# Antibody Fv design against ribosomal protein uS11c

The binder covers a β-sheet face of small ribosomal subunit protein uS11c, where exposed hydrophobic side chains lie among polar ones, together with a charged loop beside it. The structures and binding effects described here are all computed, not measured.

Target sequence: MAKQIRKIGVRKTKRKIPKGVVHVQATFNNTIVTITDVRGEVLSWSSAGACGFKGTKKGTPFAAQTAAENAVRQVIDQGMKQAEIMISGPGSGRETAIRAIQAAGLGITLIRDVTPIPHNGCRPPKKRRV

Starting Fv: VH: EVQLVQSGAEVKKPGSSVKVSCKASGGTFSNYAVSWVRQAPGQGLEWMGGIISFIDHTNYAQKFQGRVTITADESTSTAYMELSSLRSEDTAVYYCARILFPKSPTFSGFGSWGQGTLVTVSS VL: NFMLTQPHSVSESPGKTVTISCTRSSGRIRTAVVYWYQQRPGSAPTTVIYRGTERPSGVPDRFSGSIDSSSNSASLTISGLKTEDEADYYCQSHETPFSPAVFGGGTKLTVL

The two are predicted to dock like this:
Amino acid sequence: MAKQIRKIGVRKTKRKIPKGVVHVQATFNNTIVTITDVRGEVLSWSSAGACGFKGTKKGTPFAAQTAAENAVRQVIDQGMKQAEIMISGPGSGRETAIRAIQAAGLGITLIRDVTPIPHNGCRPPKKRRV
Amino acid sequence: EVQLVQSGAEVKKPGSSVKVSCKASGGTFSNYAVSWVRQAPGQGLEWMGGIISFIDHTNYAQKFQGRVTITADESTSTAYMELSSLRSEDTAVYYCARILFPKSPTFSGFGSWGQGTLVTVSS
Amino acid sequence: NFMLTQPHSVSESPGKTVTISCTRSSGRIRTAVVYWYQQRPGSAPTTVIYRGTERPSGVPDRFSGSIDSSSNSASLTISGLKTEDEADYYCQSHETPFSPAVFGGGTKLTVL
């Protein structure tokens, strides 16, 4: 049986998602914000480009703020109250994105820098100055 | 159903470069992440990198950083992977893969795979 | 960074059930970011499980996926084994949406 439905007993309710994870990728050329639930399901995303910034302006702190606000607003409507922040990359918008997330109404429970680093115990090929 | 058609097998010398193409037939790369995955003979799958055109984002596995370049040409629905400074250890089948769902900004969760391109690196 | 560890091989008889594990070395495994691929000899991989537990259209319902938070692992379970299920199976996951994708080492399933 594909499903069981009572006429009155079927409720299609909007699920509240009180906790989530905000993933920020801050590069020199772009800021991308993606918000997931604790299981990893993507709930919303935004980027500097999606907010209308172009060229080098996509890597600015103002673009980062705008992308973060846009993405966070979408999950506030779904009832999100708290989030961990996973932030990656060296871009100048890191602090600004964090502030925007907090100002939009999410309680920040954890901030972790997840920028990729070289594998421990393995040295990359020798680099030479030329 | 989208089909990903890759360029043909190549034989390369150490130190050279290879550029493999991946064309979407019956579909597009717009709104989808595209990844490149390789498989050396008798070995497992290894993610090399990917491109998410709709958020202007490209990322590479640490192992290939500096040697791999991944691009896409939306006008021809074609993605490319170029690997430089080839070594014998780069002998492998190279696959392109597109994520399953549109507008999902992730490099995991492939729905369509190319047929693979054998690149052989030998002197 | 993390690794996904799979058994090198498993075998089972036709009609029986096999479970292939995928254990994450560090950080918490999350249901919605786990995927499973089947690769028959000489062929490109195909997707059999996405988002930890869901099947793409066309994948038989005898394939199922699960997550065990206490062991920090995902599992692919194949019931009613058929000889056509003989293949290599890979799990895949990631840390964040934009981070590199990680594959498990692969499991060779033999159906005897």

Binder residues carry H: for the heavy chain or L: for the light chain, and target residues have no prefix. Numbering is sequential along each chain.

At the start, CDR-H2 lies against Q25, I32 and W45, and CDR-H3 also reaches W45. CDR-L3 covers H23, Q25, I32 and T34, while CDR-L1 and CDR-L2 meet the loop containing R39, G40 and E41. Each candidate is built from and compared with the reference, the best design so far.

## H:I99G + L:F98T

H:I99G + L:F98T gives a predicted gain and becomes the reference. In CDR-L3, the ring of L:F98 rests on H23, Q25, I32 and T34, whereas the smaller threonine hydrogen-bonds to Q25. Position H:99 in CDR-H3 has no stable target contact before or after.

The binder shifts, bringing H:Q62 against H119 and L:P97 against V42. A hydroxyl may suit this partly polar patch better than a bulky ring, but the effects of the two mutations cannot be separated.

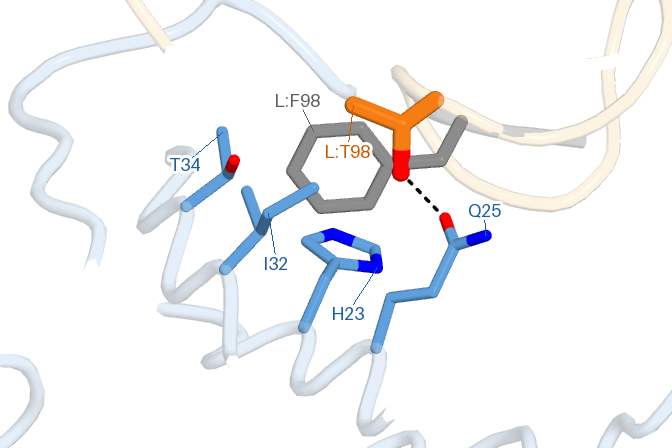
L:F98T beside H23, Q25, I32 and T34, with the old side chain in gray, the new one in orange and target residues in blue. The close-ups each come from a single predicted structure, whose polar contacts are dashed; only those that persist from model to model count as bonds in the text.

## L:V33L

With L:V33L, predicted affinity decreases, so valine stays. Both side chains at this CDR-L1 position lie against G40. The pose moves, and L:R30 gains a hydrogen bond to the V38 backbone and a salt bridge with E84, without a net benefit. The longer leucine may fit poorly so close to the target loop.

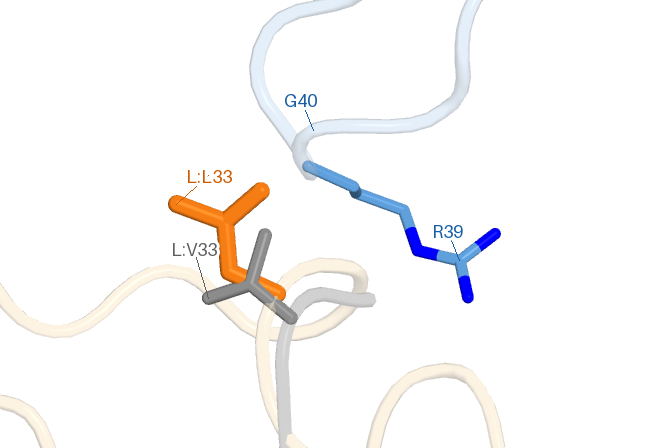
L:V33L next to R39 and G40.

## H:F54G + H:P105L + L:R51Q

H:F54G + H:P105L + L:R51Q brings a large predicted loss and is discarded. In the reference, H:F54 in CDR-H2 contacts W45, H:P105 in CDR-H3 contacts V42 and W45, and L:R51 in CDR-L2 forms a salt bridge with E41.

The candidate cannot be placed reliably on the target, so its contacts are unknown. Removing an aromatic ring, a loop-stiffening proline or a positive charge could each contribute.

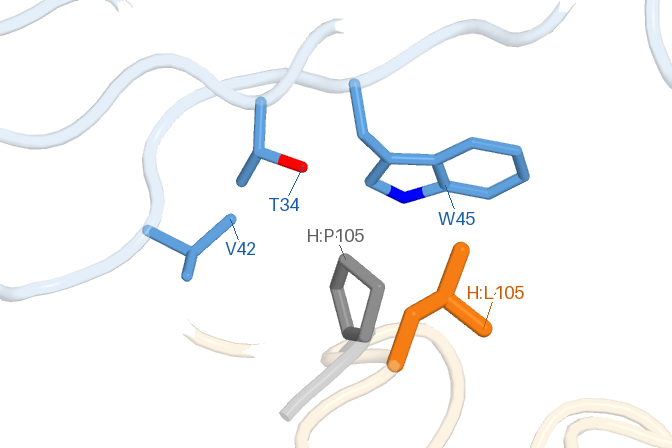
H:P105L with T34, V42 and W45.

## H:F29L + H:T106S + L:T98I

Computed binding goes down sharply with H:F29L + H:T106S + L:T98I, and the reference stands. Neither H:F29 in CDR-H1 nor H:T106 in CDR-H3 consistently touches the target, while isoleucine at L:98 lacks the hydroxyl available for bonding to Q25. That is a plausible cause, but no dependable pose emerges, and the heavy-chain mutations might also disturb their loops.

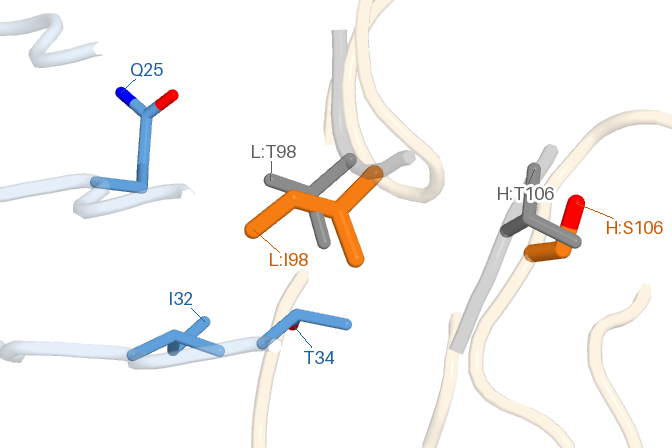
L:T98I and H:T106S, shown with Q25, I32 and T34.

## L:R30Q

L:R30Q leaves predicted affinity about the same and is not kept. The CDR-L1 arginine lies against R39, whereas glutamine only grazes R39 and G40. As the binder shifts, L:T31 gains a hydrogen bond to R39 and H:Q62 leaves H119. These changes may roughly cancel.

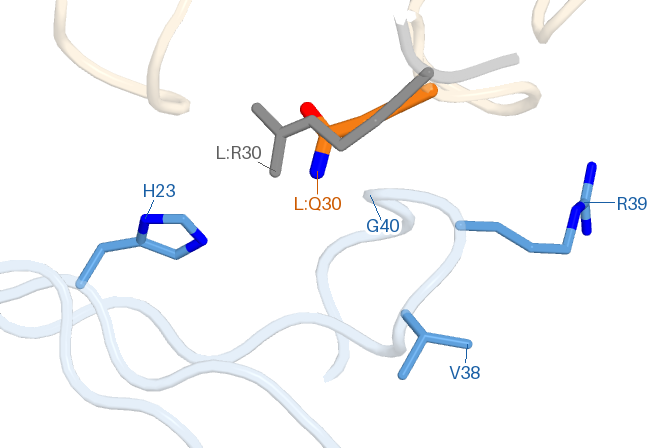
L:R30Q with H23, V38, R39 and G40.

## L:A32T + L:E95M

The candidate carrying L:A32T + L:E95M underperforms in silico and is set aside. L:A32 in CDR-L1 nestles against R39, G40 and E41 and makes a backbone-to-backbone hydrogen bond with R39. Threonine keeps only a faint contact with R39, suggesting that its branched side chain prevents a close approach. In CDR-L3, L:M95 contacts V114 as the glutamate does.

In the altered pose, L:R28 pairs with E84 but also nears the like-charged R112, and L:R51 rests against E41. The backbone hydrogen bond from H:D56 to N30 and the contact of H:Q62 with H119 disappear. Neither mutation can be blamed alone.

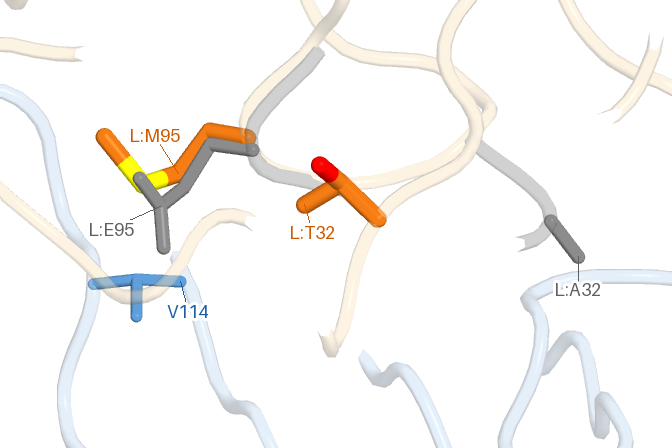
L:A32T and L:E95M, shown with V114.

## H:K103R + L:R30F + L:T98F

Predicted affinity decreases steeply for H:K103R + L:R30F + L:T98F, so none of these mutations is retained. The reference has a backbone hydrogen bond from H:K103 in CDR-H3 to W45, L:R30 against R39, and L:T98 bonded to Q25.

The candidate's placement is too uncertain to read. Two aromatic rings replacing polar side chains may be hard to accommodate, although the starting design does fit phenylalanine at L:98.

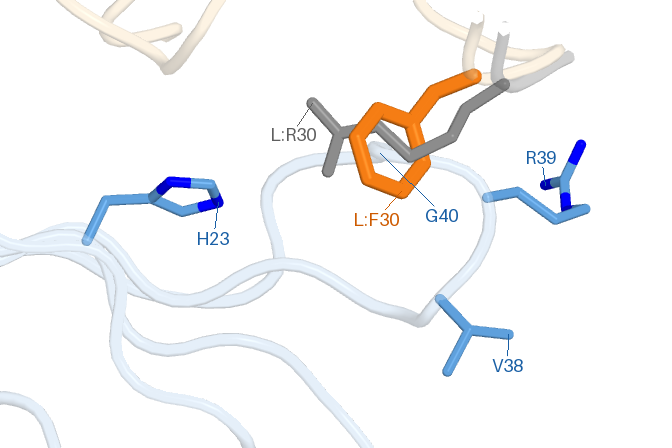
L:R30F with H23, V38, R39 and G40.

## L:A32Y + L:R51N + L:T98G

A large predicted loss follows from L:A32Y + L:R51N + L:T98G, leaving the reference in place. Tyrosine may crowd the snug site of L:A32 at R39, G40 and E41. Asparagine lacks the charge that pairs L:R51 with E41, and glycine at L:98 has no side chain to offer Q25. Without a trustworthy pose, these explanations remain inferences.

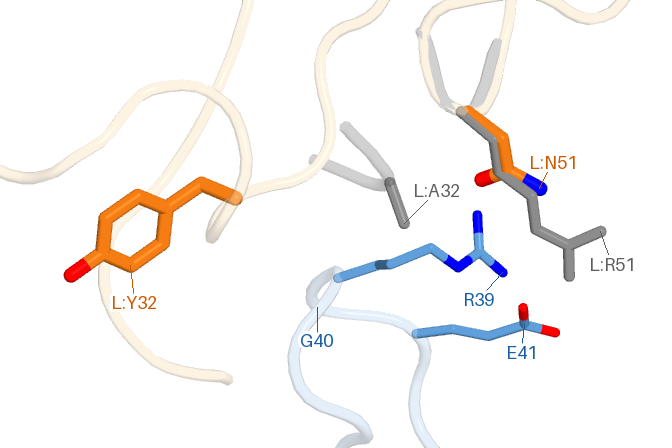
L:A32Y and L:R51N with R39, G40 and E41.

## L:P97L

On its own, L:P97L underperforms severely in silico, and proline stays. This CDR-L3 residue sits against H23, T34 and V42, while the leucine candidate has no well-defined binding position. Since leucine is also hydrophobic, the compact shape of proline or its restraint on the backbone is probably what matters.

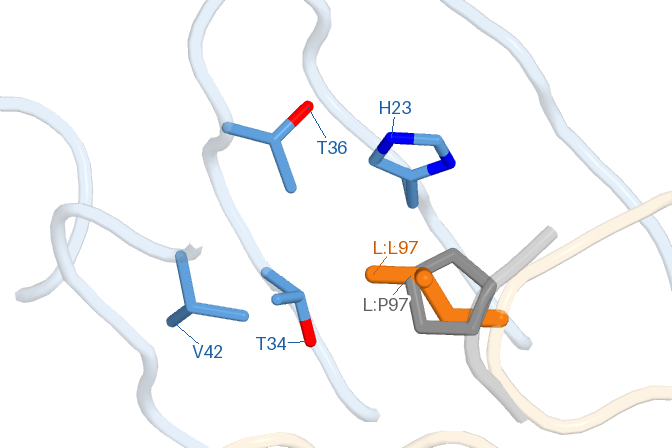
L:P97L with H23, T34, T36 and V42.

## H:H57F

Computed binding goes up with H:H57F, making this candidate the reference. The CDR-H2 histidine contacts I32, while phenylalanine spreads across Q25, T27 and I32. A slightly larger, nonpolar ring plausibly covers I32 and the carbon atoms of its neighbours better. The accompanying shift separates H:Q62 from H119 and H:P105 from V42.

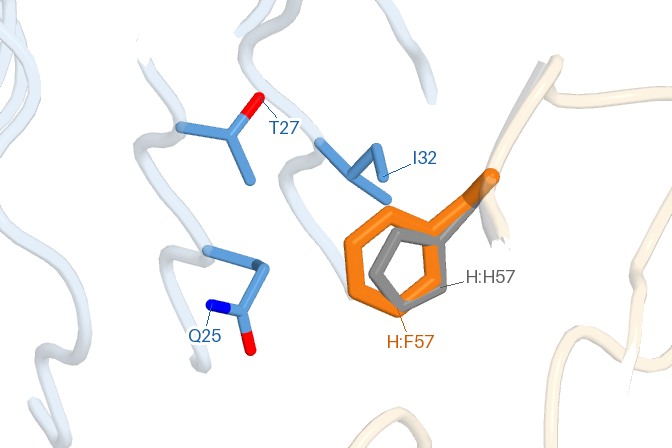
H:H57F with Q25, T27 and I32.

## H:I55L + L:V33S + L:S99G

H:I55L + L:V33S + L:S99G outperforms the reference in silico and replaces it. In CDR-H2, leucine keeps the backbone hydrogen bond to N30 and the packing against W45 and S47. It gives up I32 and adds a backbone hydrogen bond to S47. L:S33 leaves G40 and only brushes R39, while L:G99 in CDR-L3 comes just within reach of Q25, where serine has no lasting contact.

The pose adjusts so that H:P105 meets T34 and V42 and L:R28 forms a salt bridge with E84. Packing is lost between L:A32 and R39 and between L:P97 and T34. The added backbone bond may help, but no mutation is tested separately.

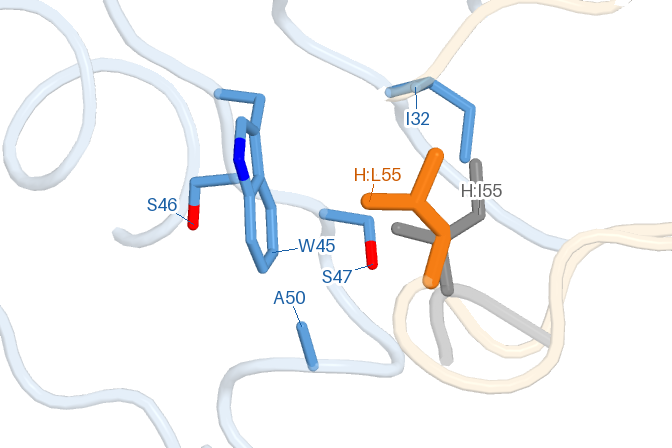
H:I55L with I32, W45, S46, S47 and A50.

## L:H94Q

L:H94Q produces a predicted loss and is dropped. Neither residue at this CDR-L3 position holds a contact with the target, yet the salt bridge between L:R28 and E84 disappears. An indirect effect on loop shape is possible, as direct contacts do not explain the result.

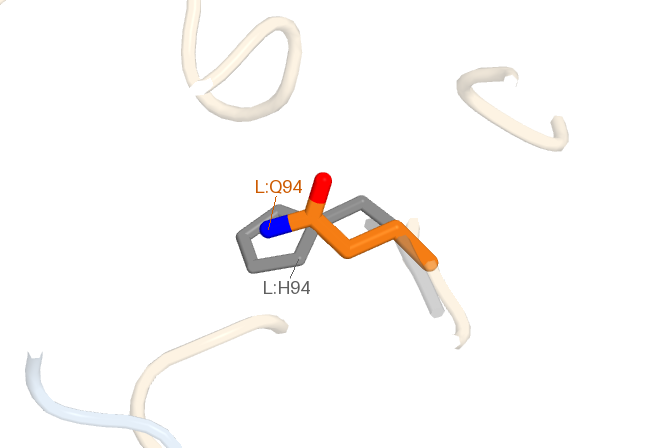
L:H94Q, with no target residue near enough to be drawn.

## H:S53T

Computed binding is essentially unchanged by H:S53T, and the reference keeps serine. Neither side chain at this CDR-H2 position engages the target steadily, and the extra methyl group appears to be tolerated.

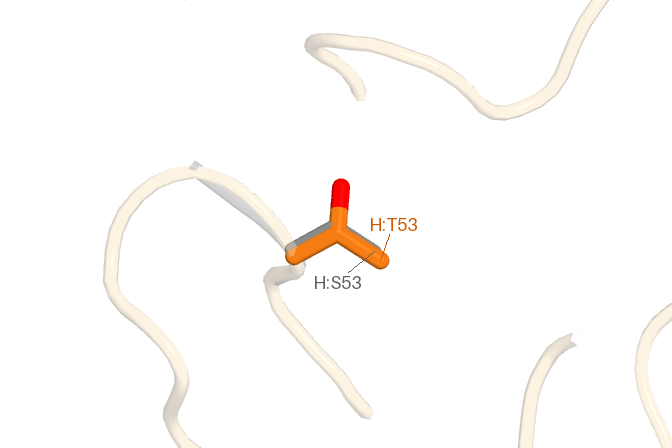
H:S53T, with no target residue near enough to be drawn.

## H:F57D + H:N59Y + L:R51Q

For H:F57D + H:N59Y + L:R51Q, predicted affinity decreases, and the candidate is not adopted. Aspartate at H:57 keeps I32 but loses Q25, while tyrosine at nearby H:59 turns a marginal contact with Q25 into packing. L:R51 by now only skims R39 and E41, and glutamine skims R39 alone.

Elsewhere, H:D56 meets K58, L:P100 meets P116, and L:T98 gains a backbone hydrogen bond to Q25. The hydrogen bonds from H:K103 to W45 and from L:T96 to H23 are lost. Those losses, or a charge placed against hydrophobic I32, may outweigh the additions.

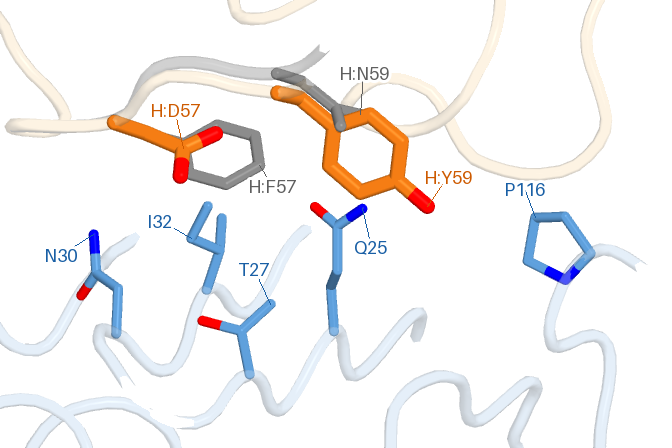
H:F57D and H:N59Y with Q25, T27, N30, I32 and P116.

## The resulting design

The best design carries H:I55L + H:H57F + H:I99G + L:V33S + L:F98T + L:S99G. It shows a large predicted gain over the start, and its interface is modelled with confidence.

Final Fv: VH: EVQLVQSGAEVKKPGSSVKVSCKASGGTFSNYAVSWVRQAPGQGLEWMGGIISFLDFTNYAQKFQGRVTITADESTSTAYMELSSLRSEDTAVYYCARGLFPKSPTFSGFGSWGQGTLVTVSS VL: NFMLTQPHSVSESPGKTVTISCTRSSGRIRTASVYWYQQRPGSAPTTVIYRGTERPSGVPDRFSGSIDSSSNSASLTISGLKTEDEADYYCQSHETPTGPAVFGGGTKLTVL

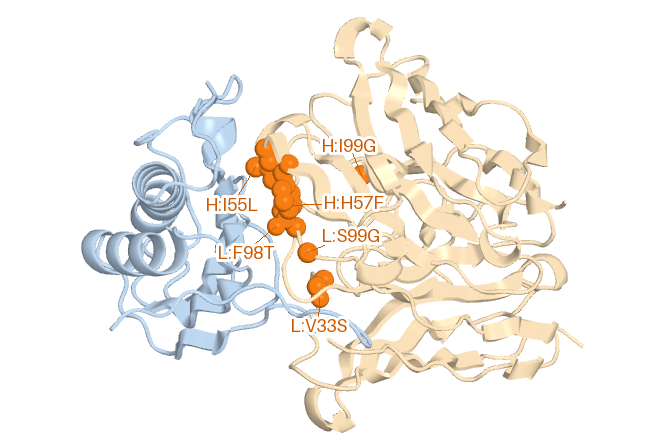
The whole final complex, with the target in pale blue, the binder in pale orange and side chains that differ from the start as orange spheres.

## What this target wants from a binder

The predictions favor nonpolar cover on the sheet: H:F54, H:L55 and H:P105 around W45, H:F57 over Q25 and I32, and L:P97 against H23 and V42. Single mutations support phenylalanine at H:57 and proline at L:97, while the other preferences here rest on combined mutations and modelled contacts.

Small polar side chains appear to suit the sheet's polar residues, with L:T96 bonding to H23 and L:T98 to Q25. Backbone hydrogen bonds tie CDR-H2 to N30 and S47, H:K103 to W45, and L:T31 and L:A32 to R39. Beside that target loop, the favored design keeps L:32 and L:33 small, and arginines at L:28 and L:30 pair with E84.

The predictions disfavor added bulk at L:32 or L:33, leucine at L:97 and glutamine at L:94, even though the last makes no direct contact. They also disfavor combinations that alter the ring contacts around W45, replace L:T98 or put a negative charge at H:57. Extra contacts alone do not ensure a predicted gain.